# Recognition of a DUF2383 domain by a helical minibinder

The starting design is a 66-residue minibinder directed at a bacterial DUF2383 domain-containing protein.

Target sequence: MNVQTKTDLRPETISKLQDLGRINLDSSKGFDDAAEHVKNPHLADLFRELATERRSQLNELNTFIDVNGEDTVVQGSYAAKFHRMWMKFRDSVSSDNAHTILSEAEYGEDQIKEAYEDALKETAGSPMNDVLQKQYAQVKSAHDRVRDLRDTTASK

Starting binder sequence: SVSRETLEEYERKIKRIEELIEEGEEILREAKESGEMDDIELGERRIAYMKAALAIYRLLKRLAEQ

Folding the sequences together gives this model.
Amino acid sequence: MNVQTKTDLRPETISKLQDLGRINLDSSKGFDDAAEHVKNPHLADLFRELATERRSQLNELNTFIDVNGEDTVVQGSYAAKFHRMWMKFRDSVSSDNAHTILSEAEYGEDQIKEAYEDALKETAGSPMNDVLQKQYAQVKSAHDRVRDLRDTTASK
Amino acid sequence: SVSRETLEEYERKIKRIEELIEEGEEILREAKESGEMDDIELGERRIAYMKAALAIYRLLKRLAEQ
Repeated sequence: MNVQTKTDLRPETISKLQDLGRINLDSSKGFDDAAEHVKNPHLADLFRELATERRSQLNELNTFIDVNGEDTVVQGSYAAKFHRMWMKFRDSVSSDNAHTILSEAEYGEDQIKEAYEDALKETAGSPMNDVLQKQYAQVKSAHDRVRDLRDTTASK
Repeated sequence: SVSRETLEEYERKIKRIEELIEEGEEILREAKESGEMDDIELGERRIAYMKAALAIYRLLKRLAEQ
């Protein structure tokens, strides 16, 4: 019998959920900011969709953290907050707004994709693995969409 | 004489960059107090870069006013 219990997770698993939660929160805020600054309305709609997806992933992770009696993720990182200010500056001085925004979005999506890959390796056999696999598939799909859009924009 | 549109653009960039420098300096101050940010030195270099850009736009504005 292989019964998994999502209410009795190892401390190492909880720590990984919290790490992923912070990354999802920072990514959600990053996509919201990108949507406000990109001129193309279709890119803005895509970024809002991805921000919503990251908030949904965070909320799901927080549900499992909470039922295990641990501290949920409610704050992002100072590094990501500074990065969002930096992107506003680059946008204010850039002549190729879409490519600049998409390049930074793809870099951020690389980081979250790698964080999920690391978490999946470290949580192999955990009852959380099915949740993380589902979220990883969403993250990888978003990463590939952003990369493909970046590659269709010109940088001069 | 330079167009009013060009001077207005420089003024907008100057104001925007001034606001962003203030925002970035506040973030770095809080990050130093908390110890939560690994790349404080990178942040400081980026602030210095923004200040250099601000100086260039201020110079361009002065030249455009002559």

The binder lays two helices along a helical stretch of the target rich in aromatic side chains. From its first helix, I17 and L20 meet target F89, I27 and L28 meet target F82, and E23 forms a salt bridge with target K88. From its second, R46, Y49 and M50 gather around target W86. At one end, the binder's connecting loop helps cover target Y78; at the other, binder K13 hydrogen-bonds to the backbone of target S92, and binder Y57 rests on target V93.

All structures and changes in binding described here are computed, and none has been checked by measurement. Each mutant is made from, and compared with, the best design so far, called the parent.

## A53Q

A53Q, in the binder's second helix, is predicted to be beneficial. Alanine already touches target F89, and glutamine keeps that partner. The longer side chain may cover more of the ring while leaving its amide within reach of water. This mutant becomes the parent.

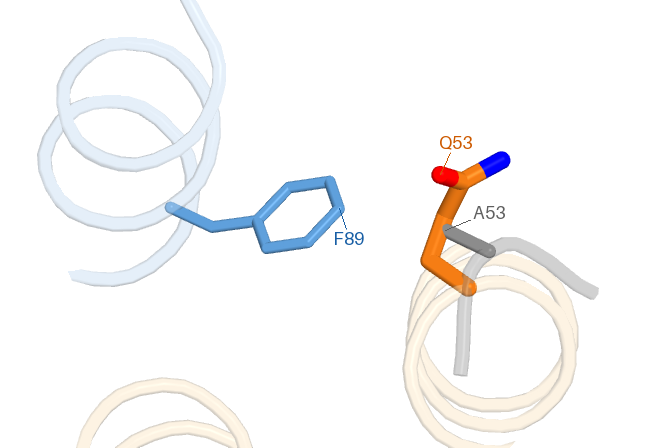
Binder edit A53Q beside target F89, with the old side chain in gray, the new one in orange and target residues in blue. In every panel, a dashed line is a polar contact in that particular model; the text goes by what most predictions agree on, which may be fewer bonds.

## G24A

With G24A in the first helix, predicted binding is stronger. Glycine only grazes target F82 and M85, whereas alanine's methyl group sits against both. Binder I17 also gains target V93, although binder L20 loses target M85 and binder L28 loses target F82. Alanine probably fills a small hollow, and it generally favors a helix more than glycine does. The edit is carried forward alongside A53Q.

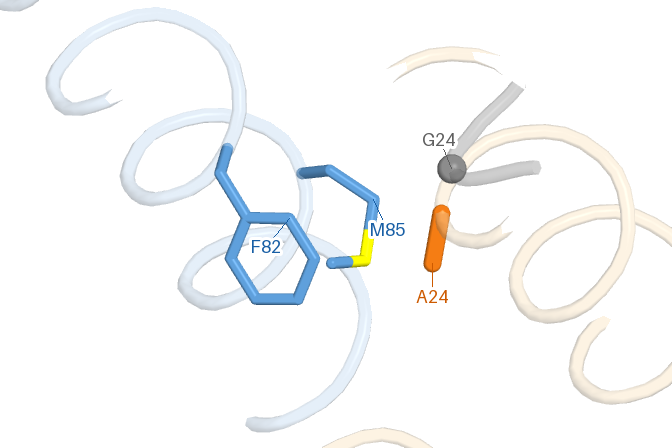
Binder edit G24A with target F82 and M85.

## R46A

R46A, in the second helix, is predicted to be severely damaging. The parent's arginine lies against target F82 and W86, and the mutant cannot be placed reliably on the target. Arginine offers aromatic rings both an aliphatic stem and a flat, charged tip, and alanine presumably falls short of them. The parent keeps R46.

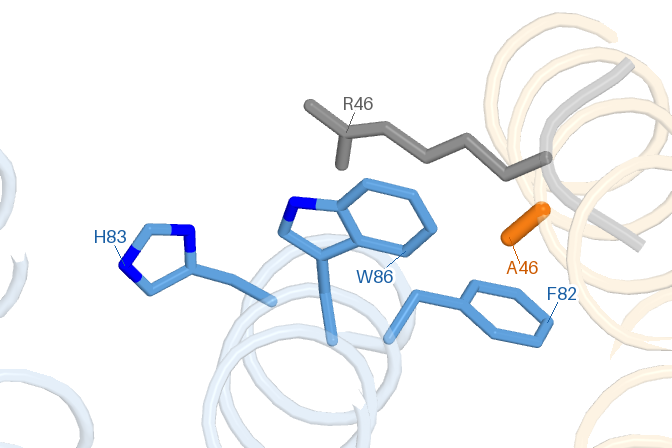
Binder edit R46A with target F82, H83 and W86.

## K15E, G43N and I47L

Together, K15E, G43N and I47L are predicted to be deleterious. Binder position 15 makes no lasting target contact with either charge. In the second helix, N43 settles against target F82, which glycine only brushed, while L47 largely gives up isoleucine's contact with that ring. Binder L20 regains target M85, L28 regains target F82, and D39 reaches target A79. These mostly added contacts do not explain the decline, and no single edit can be blamed. The mutant is set aside.

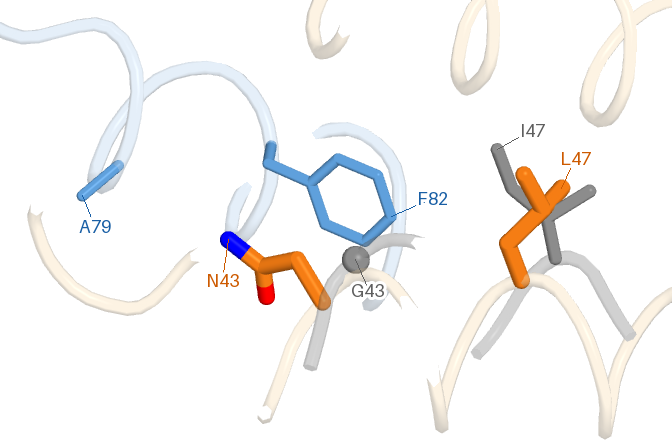
Binder edits G43N and I47L with target A79 and F82.

## I27V

I27V is predicted to destabilize the complex greatly. In the parent's first helix, I27 contacts target K81 and F82; with valine, no dependable binding mode emerges. The loss of one methylene group may loosen the fit in this parent, but there are no new contacts with which to test that idea. Isoleucine stays.

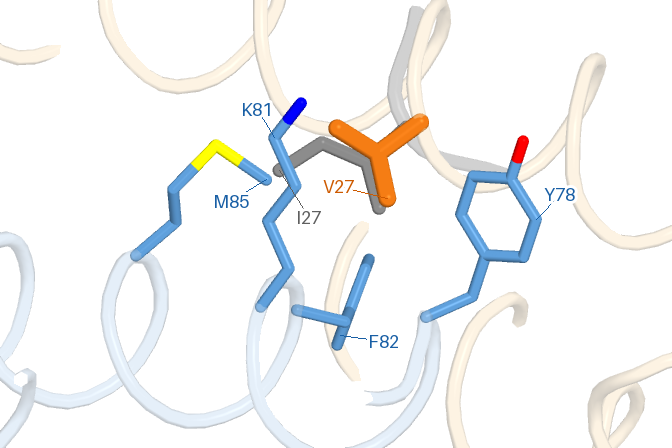
Binder edit I27V with target Y78, K81, F82 and M85.

## S3T, G43N and A48E

Predicted binding is much weaker for the combination of S3T, G43N and A48E. In the parent, S3 near the amino terminus and A48 in the second helix have no steady target partner, and G43 only skims target F82. The mutant's position on the target is uncertain, and such sparse starting contacts do not reveal why. None of the edits is retained.

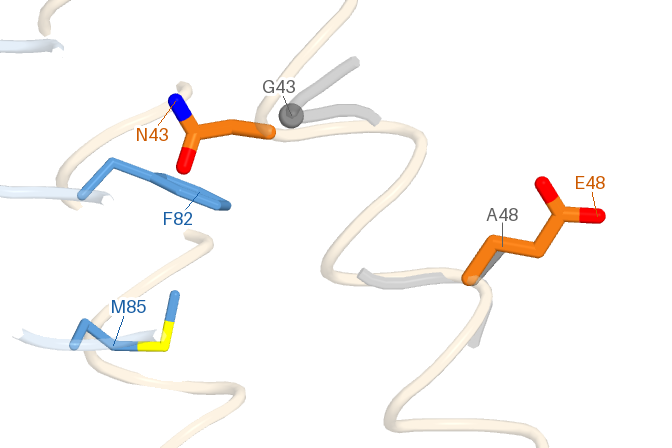
Binder edits G43N and A48E near target F82 and M85, with the mutant overlaid on the earlier design's pose.

## R46V

R46V is predicted to be very harmful, and the mutant finds no reliable placement. Valine is hydrophobic, but short and branched close to the backbone. Taken with the alanine result, this suggests that nonpolar character alone cannot replace arginine's reach across target F82 and W86. The parent is unchanged.

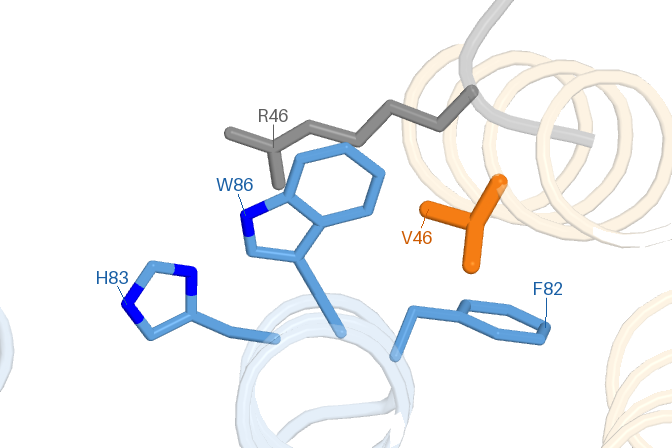
Binder edit R46V with target F82, H83 and W86.

## I17N, R46Q and M50L

The mutant carrying I17N, R46Q and M50L is predicted to be strongly deleterious, and its binding mode is unresolved. In the parent, I17 contacts target F89 and V93, R46 contacts target F82 and W86, and M50 contacts target M85 and F89. The edits put a polar amide on a hydrophobic patch, remove arginine's charged tip and exchange a flexible chain for a branched one. Any of these could contribute, and all are dropped.

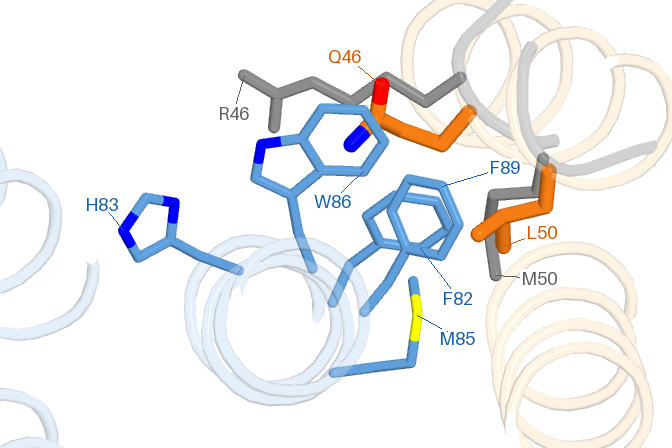
Binder edits R46Q and M50L with target F82, H83, M85, W86 and F89, with the mutant superimposed on the earlier design's pose.

## A24L, I27Y and E36K

A24L, I27Y and E36K are jointly predicted to destabilize the complex severely. The parent's A24 fits against target F82 and M85, I27 against target K81 and F82, and the loop residue E36 against target Y78. No trustworthy arrangement is found for the mutant. Enlarging neighboring side chains on one helix face may crowd the target, though the charge reversal in the loop could also matter. The parent stands.

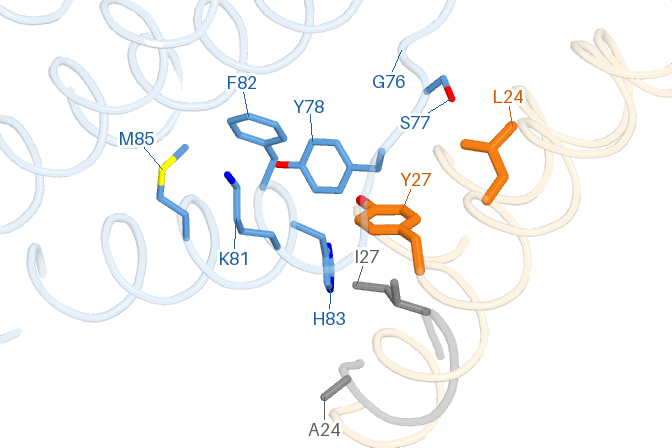
Binder edits I27Y and A24L among target Y78, K81, F82 and M85.

## M50Y

With M50Y in the second helix, predicted binding is far weaker. Methionine lies against target M85 and F89 in the parent, whereas the tyrosine mutant has no well-defined place on the target. A rigid ring probably cannot follow the contour that methionine's flexible chain occupies. The edit is discarded.

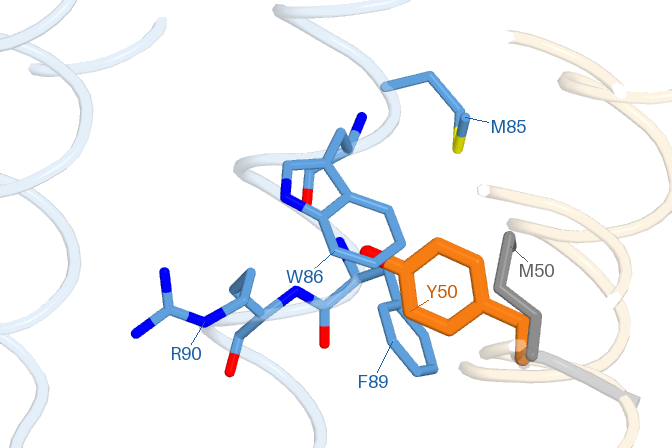
Binder edit M50Y with target M85, W86, F89 and R90, with the mutant laid over the earlier design's pose.

## Q53E

Q53E is predicted to be neutral. Glutamate has nearly the shape of glutamine and keeps the contact with target F89. Since both fare better than or on a par with a design that improved on alanine, length appears to matter more here than charge. With nothing gained, Q53 remains.

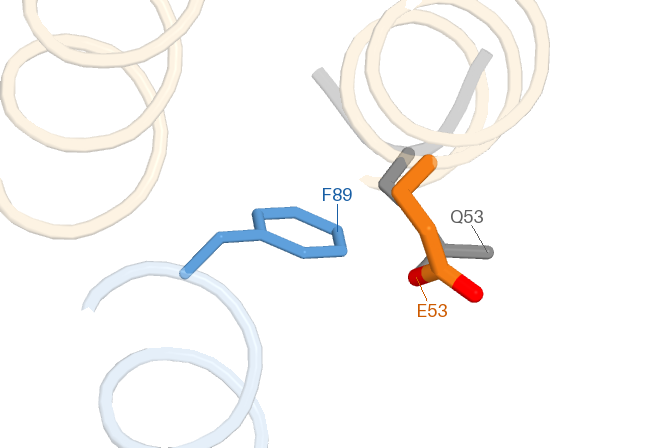
Binder edit Q53E beside target F89.

## G43E

G43E is predicted to be highly damaging. The parent's glycine is at the edge of contact with target F82, and the glutamate mutant cannot be positioned with confidence. A long, charged side chain may be hard to accommodate beside this ring, where the shorter, neutral asparagine has found room in one mutant. The edit is not kept.

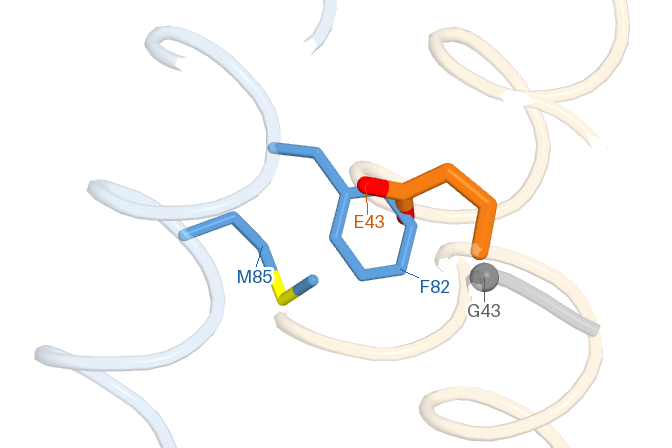
Binder edit G43E near target F82 and M85, with the mutant overlaid on the earlier design's pose.

## M50F

M50F is predicted to destabilize the complex sharply, again leaving the binding mode uncertain. Phenylalanine lacks tyrosine's hydroxyl, so that group alone cannot account for the trouble with aromatic residues here. The space beside target M85 and F89 more likely suits a slender, adaptable side chain. Methionine is retained.

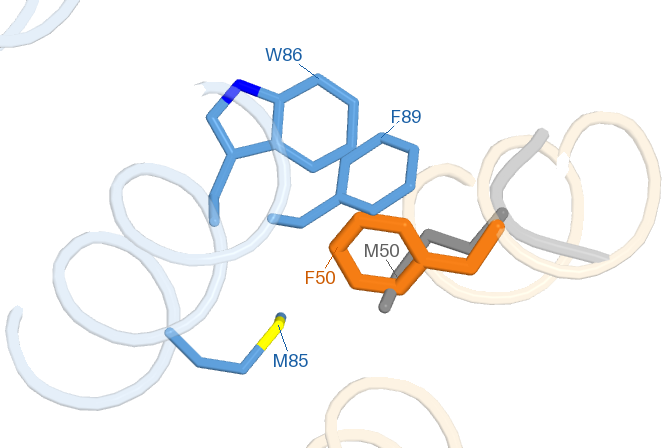
Binder edit M50F with target M85, W86 and F89, with the mutant superimposed on the earlier design's pose.

## E30M

E30M, in the first helix, is predicted to be harmless, though it brings no gain. The parent's glutamate touches target Y78 and forms a salt bridge with target K81. Methionine keeps the ring contact and loses the bridge. Either the ion pair contributes little, as is common near solvent, or the more hydrophobic side chain compensates. The parent keeps E30.

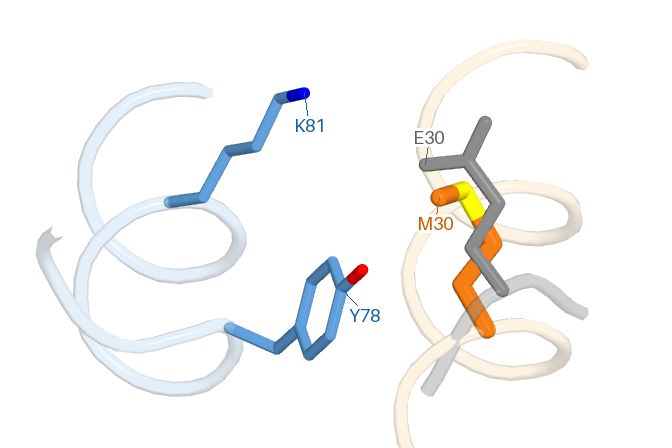
Binder edit E30M with target Y78 and K81.

## G43N, I47L and A48E

In combination, G43N, I47L and A48E are predicted to be highly advantageous, and this mutant becomes the parent. N43 rests against target F82, L47 only grazes the ring that isoleucine contacted, and position 48 still has no steady target partner. In the binder's first helix, L20 regains target M85, L28 regains target F82, and I27 adds target Y78.

The set may reseat the helices around target F82, but no one edit earns the credit. G43N and I47L were predicted to be deleterious with K15E, and G43N and A48E strongly so with S3T. The contacts do not explain these differences; residues away from the interface may act through the binder's own fold or charge.

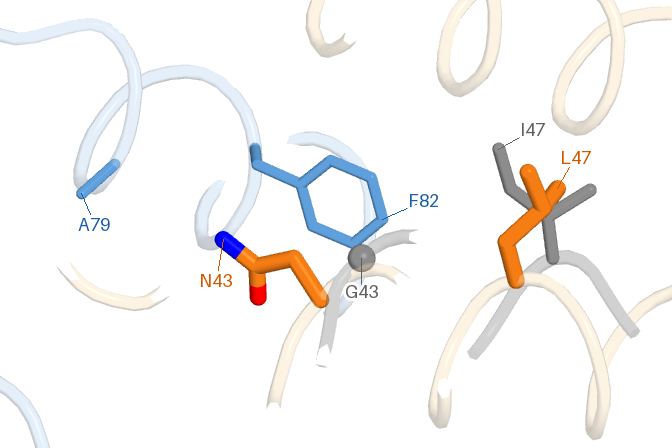
Binder edits G43N and I47L with target A79 and F82.

## I27V revisited

In the new parent, I27V is predicted to be tolerated. Valine keeps isoleucine's contacts with target Y78, K81 and F82 and adds target M85. Meanwhile binder L20 and A24 lose target M85, and binder E23 loses its salt bridge with target K88. The edit that was predicted to be so damaging earlier now makes little difference, perhaps because this parent is seated securely enough to adjust. I27 stays, since valine offers no advantage.

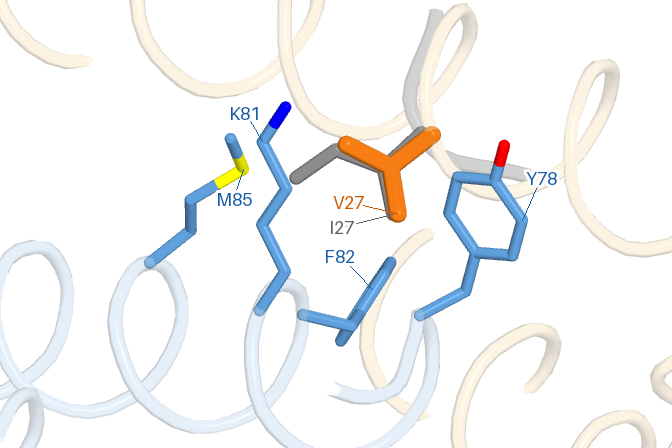
Binder edit I27V with target Y78, K81, F82 and M85.

## L28M, R46P and Q53M

Predicted binding is far weaker with L28M, R46P and Q53M, and no credible complex results. The parent's L28 contacts target F82, R46 contacts target F82 and W86, and Q53 contacts target F89. Proline is the likeliest cause, because it removes arginine's reach and a backbone hydrogen bond within the helix, but the methionines are not tested separately. The parent is retained.

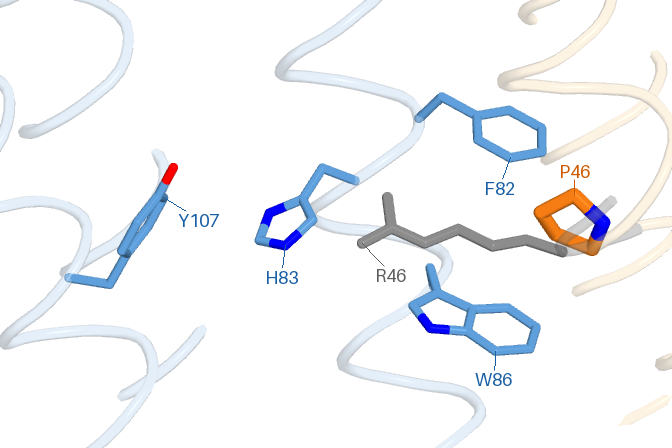
Binder edit R46P with target F82, H83, W86 and Y107.

## L28G, A31S and E36V

L28G, A31S and E36V together are predicted to be very harmful, and the mutant's placement is unreliable. In the parent, L28 touches target F82 and A31 touches target Y78. Binder E36 forms a salt bridge with target R22, lies against target S77 and Y78, and hydrogen-bonds to the backbone of that tyrosine. Valine has no carboxylate, glycine removes a hydrophobic side chain, and serine adds polarity beside a ring. These effects cannot be separated, and the edits are dropped.

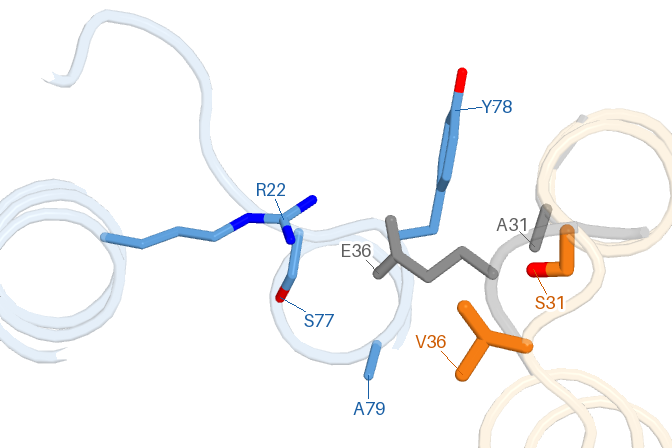
Binder edits E36V and A31S with target R22, S77, Y78 and A79, with the mutant laid over the earlier design's pose.

## The final design

The best design overall carries G24A, G43N, I47L, A48E and A53Q. Its predicted binding is much stronger than that of the starting design, and its interface is modelled with confidence.

Final binder sequence: SVSRETLEEYERKIKRIEELIEEAEEILREAKESGEMDDIELNERRLEYMKAQLAIYRLLKRLAEQ

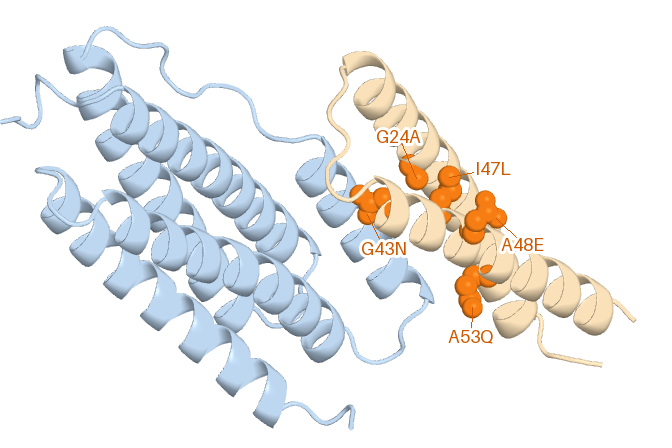
The whole final complex, with the target in pale blue, the binder in pale orange and side chains that differ from the start as orange spheres.

## What this target wants from a binder

The predictions favor close coverage of target Y78, F82, M85, W86 and F89. On the binder's first helix, that means aliphatic side chains at 17, 20, 27 and 28, with a small alanine at 24. On the second, it means arginine at 46 against target F82 and W86, flexible methionine at 50, and glutamine or glutamate at 53 beside target F89. Asparagine at 43 is favored in the company of L47 and E48.

Polar contacts border this core: binder E36 with target R22, binder E23 with target K88, and binder K13 with the backbone of target S92. Their individual worth is not isolated, and the salt bridge from binder position 30 appears dispensable.

The predictions argue against short replacements for binder R46, aromatic rings at 50 and glutamate at 43. More tentatively, they discourage added bulk at 24 and 27 together, and stripping the side chains that meet target Y78 and F82. Valine at 27 is tolerated in only one of the backgrounds tried, so an edit is best judged in the design that will carry it.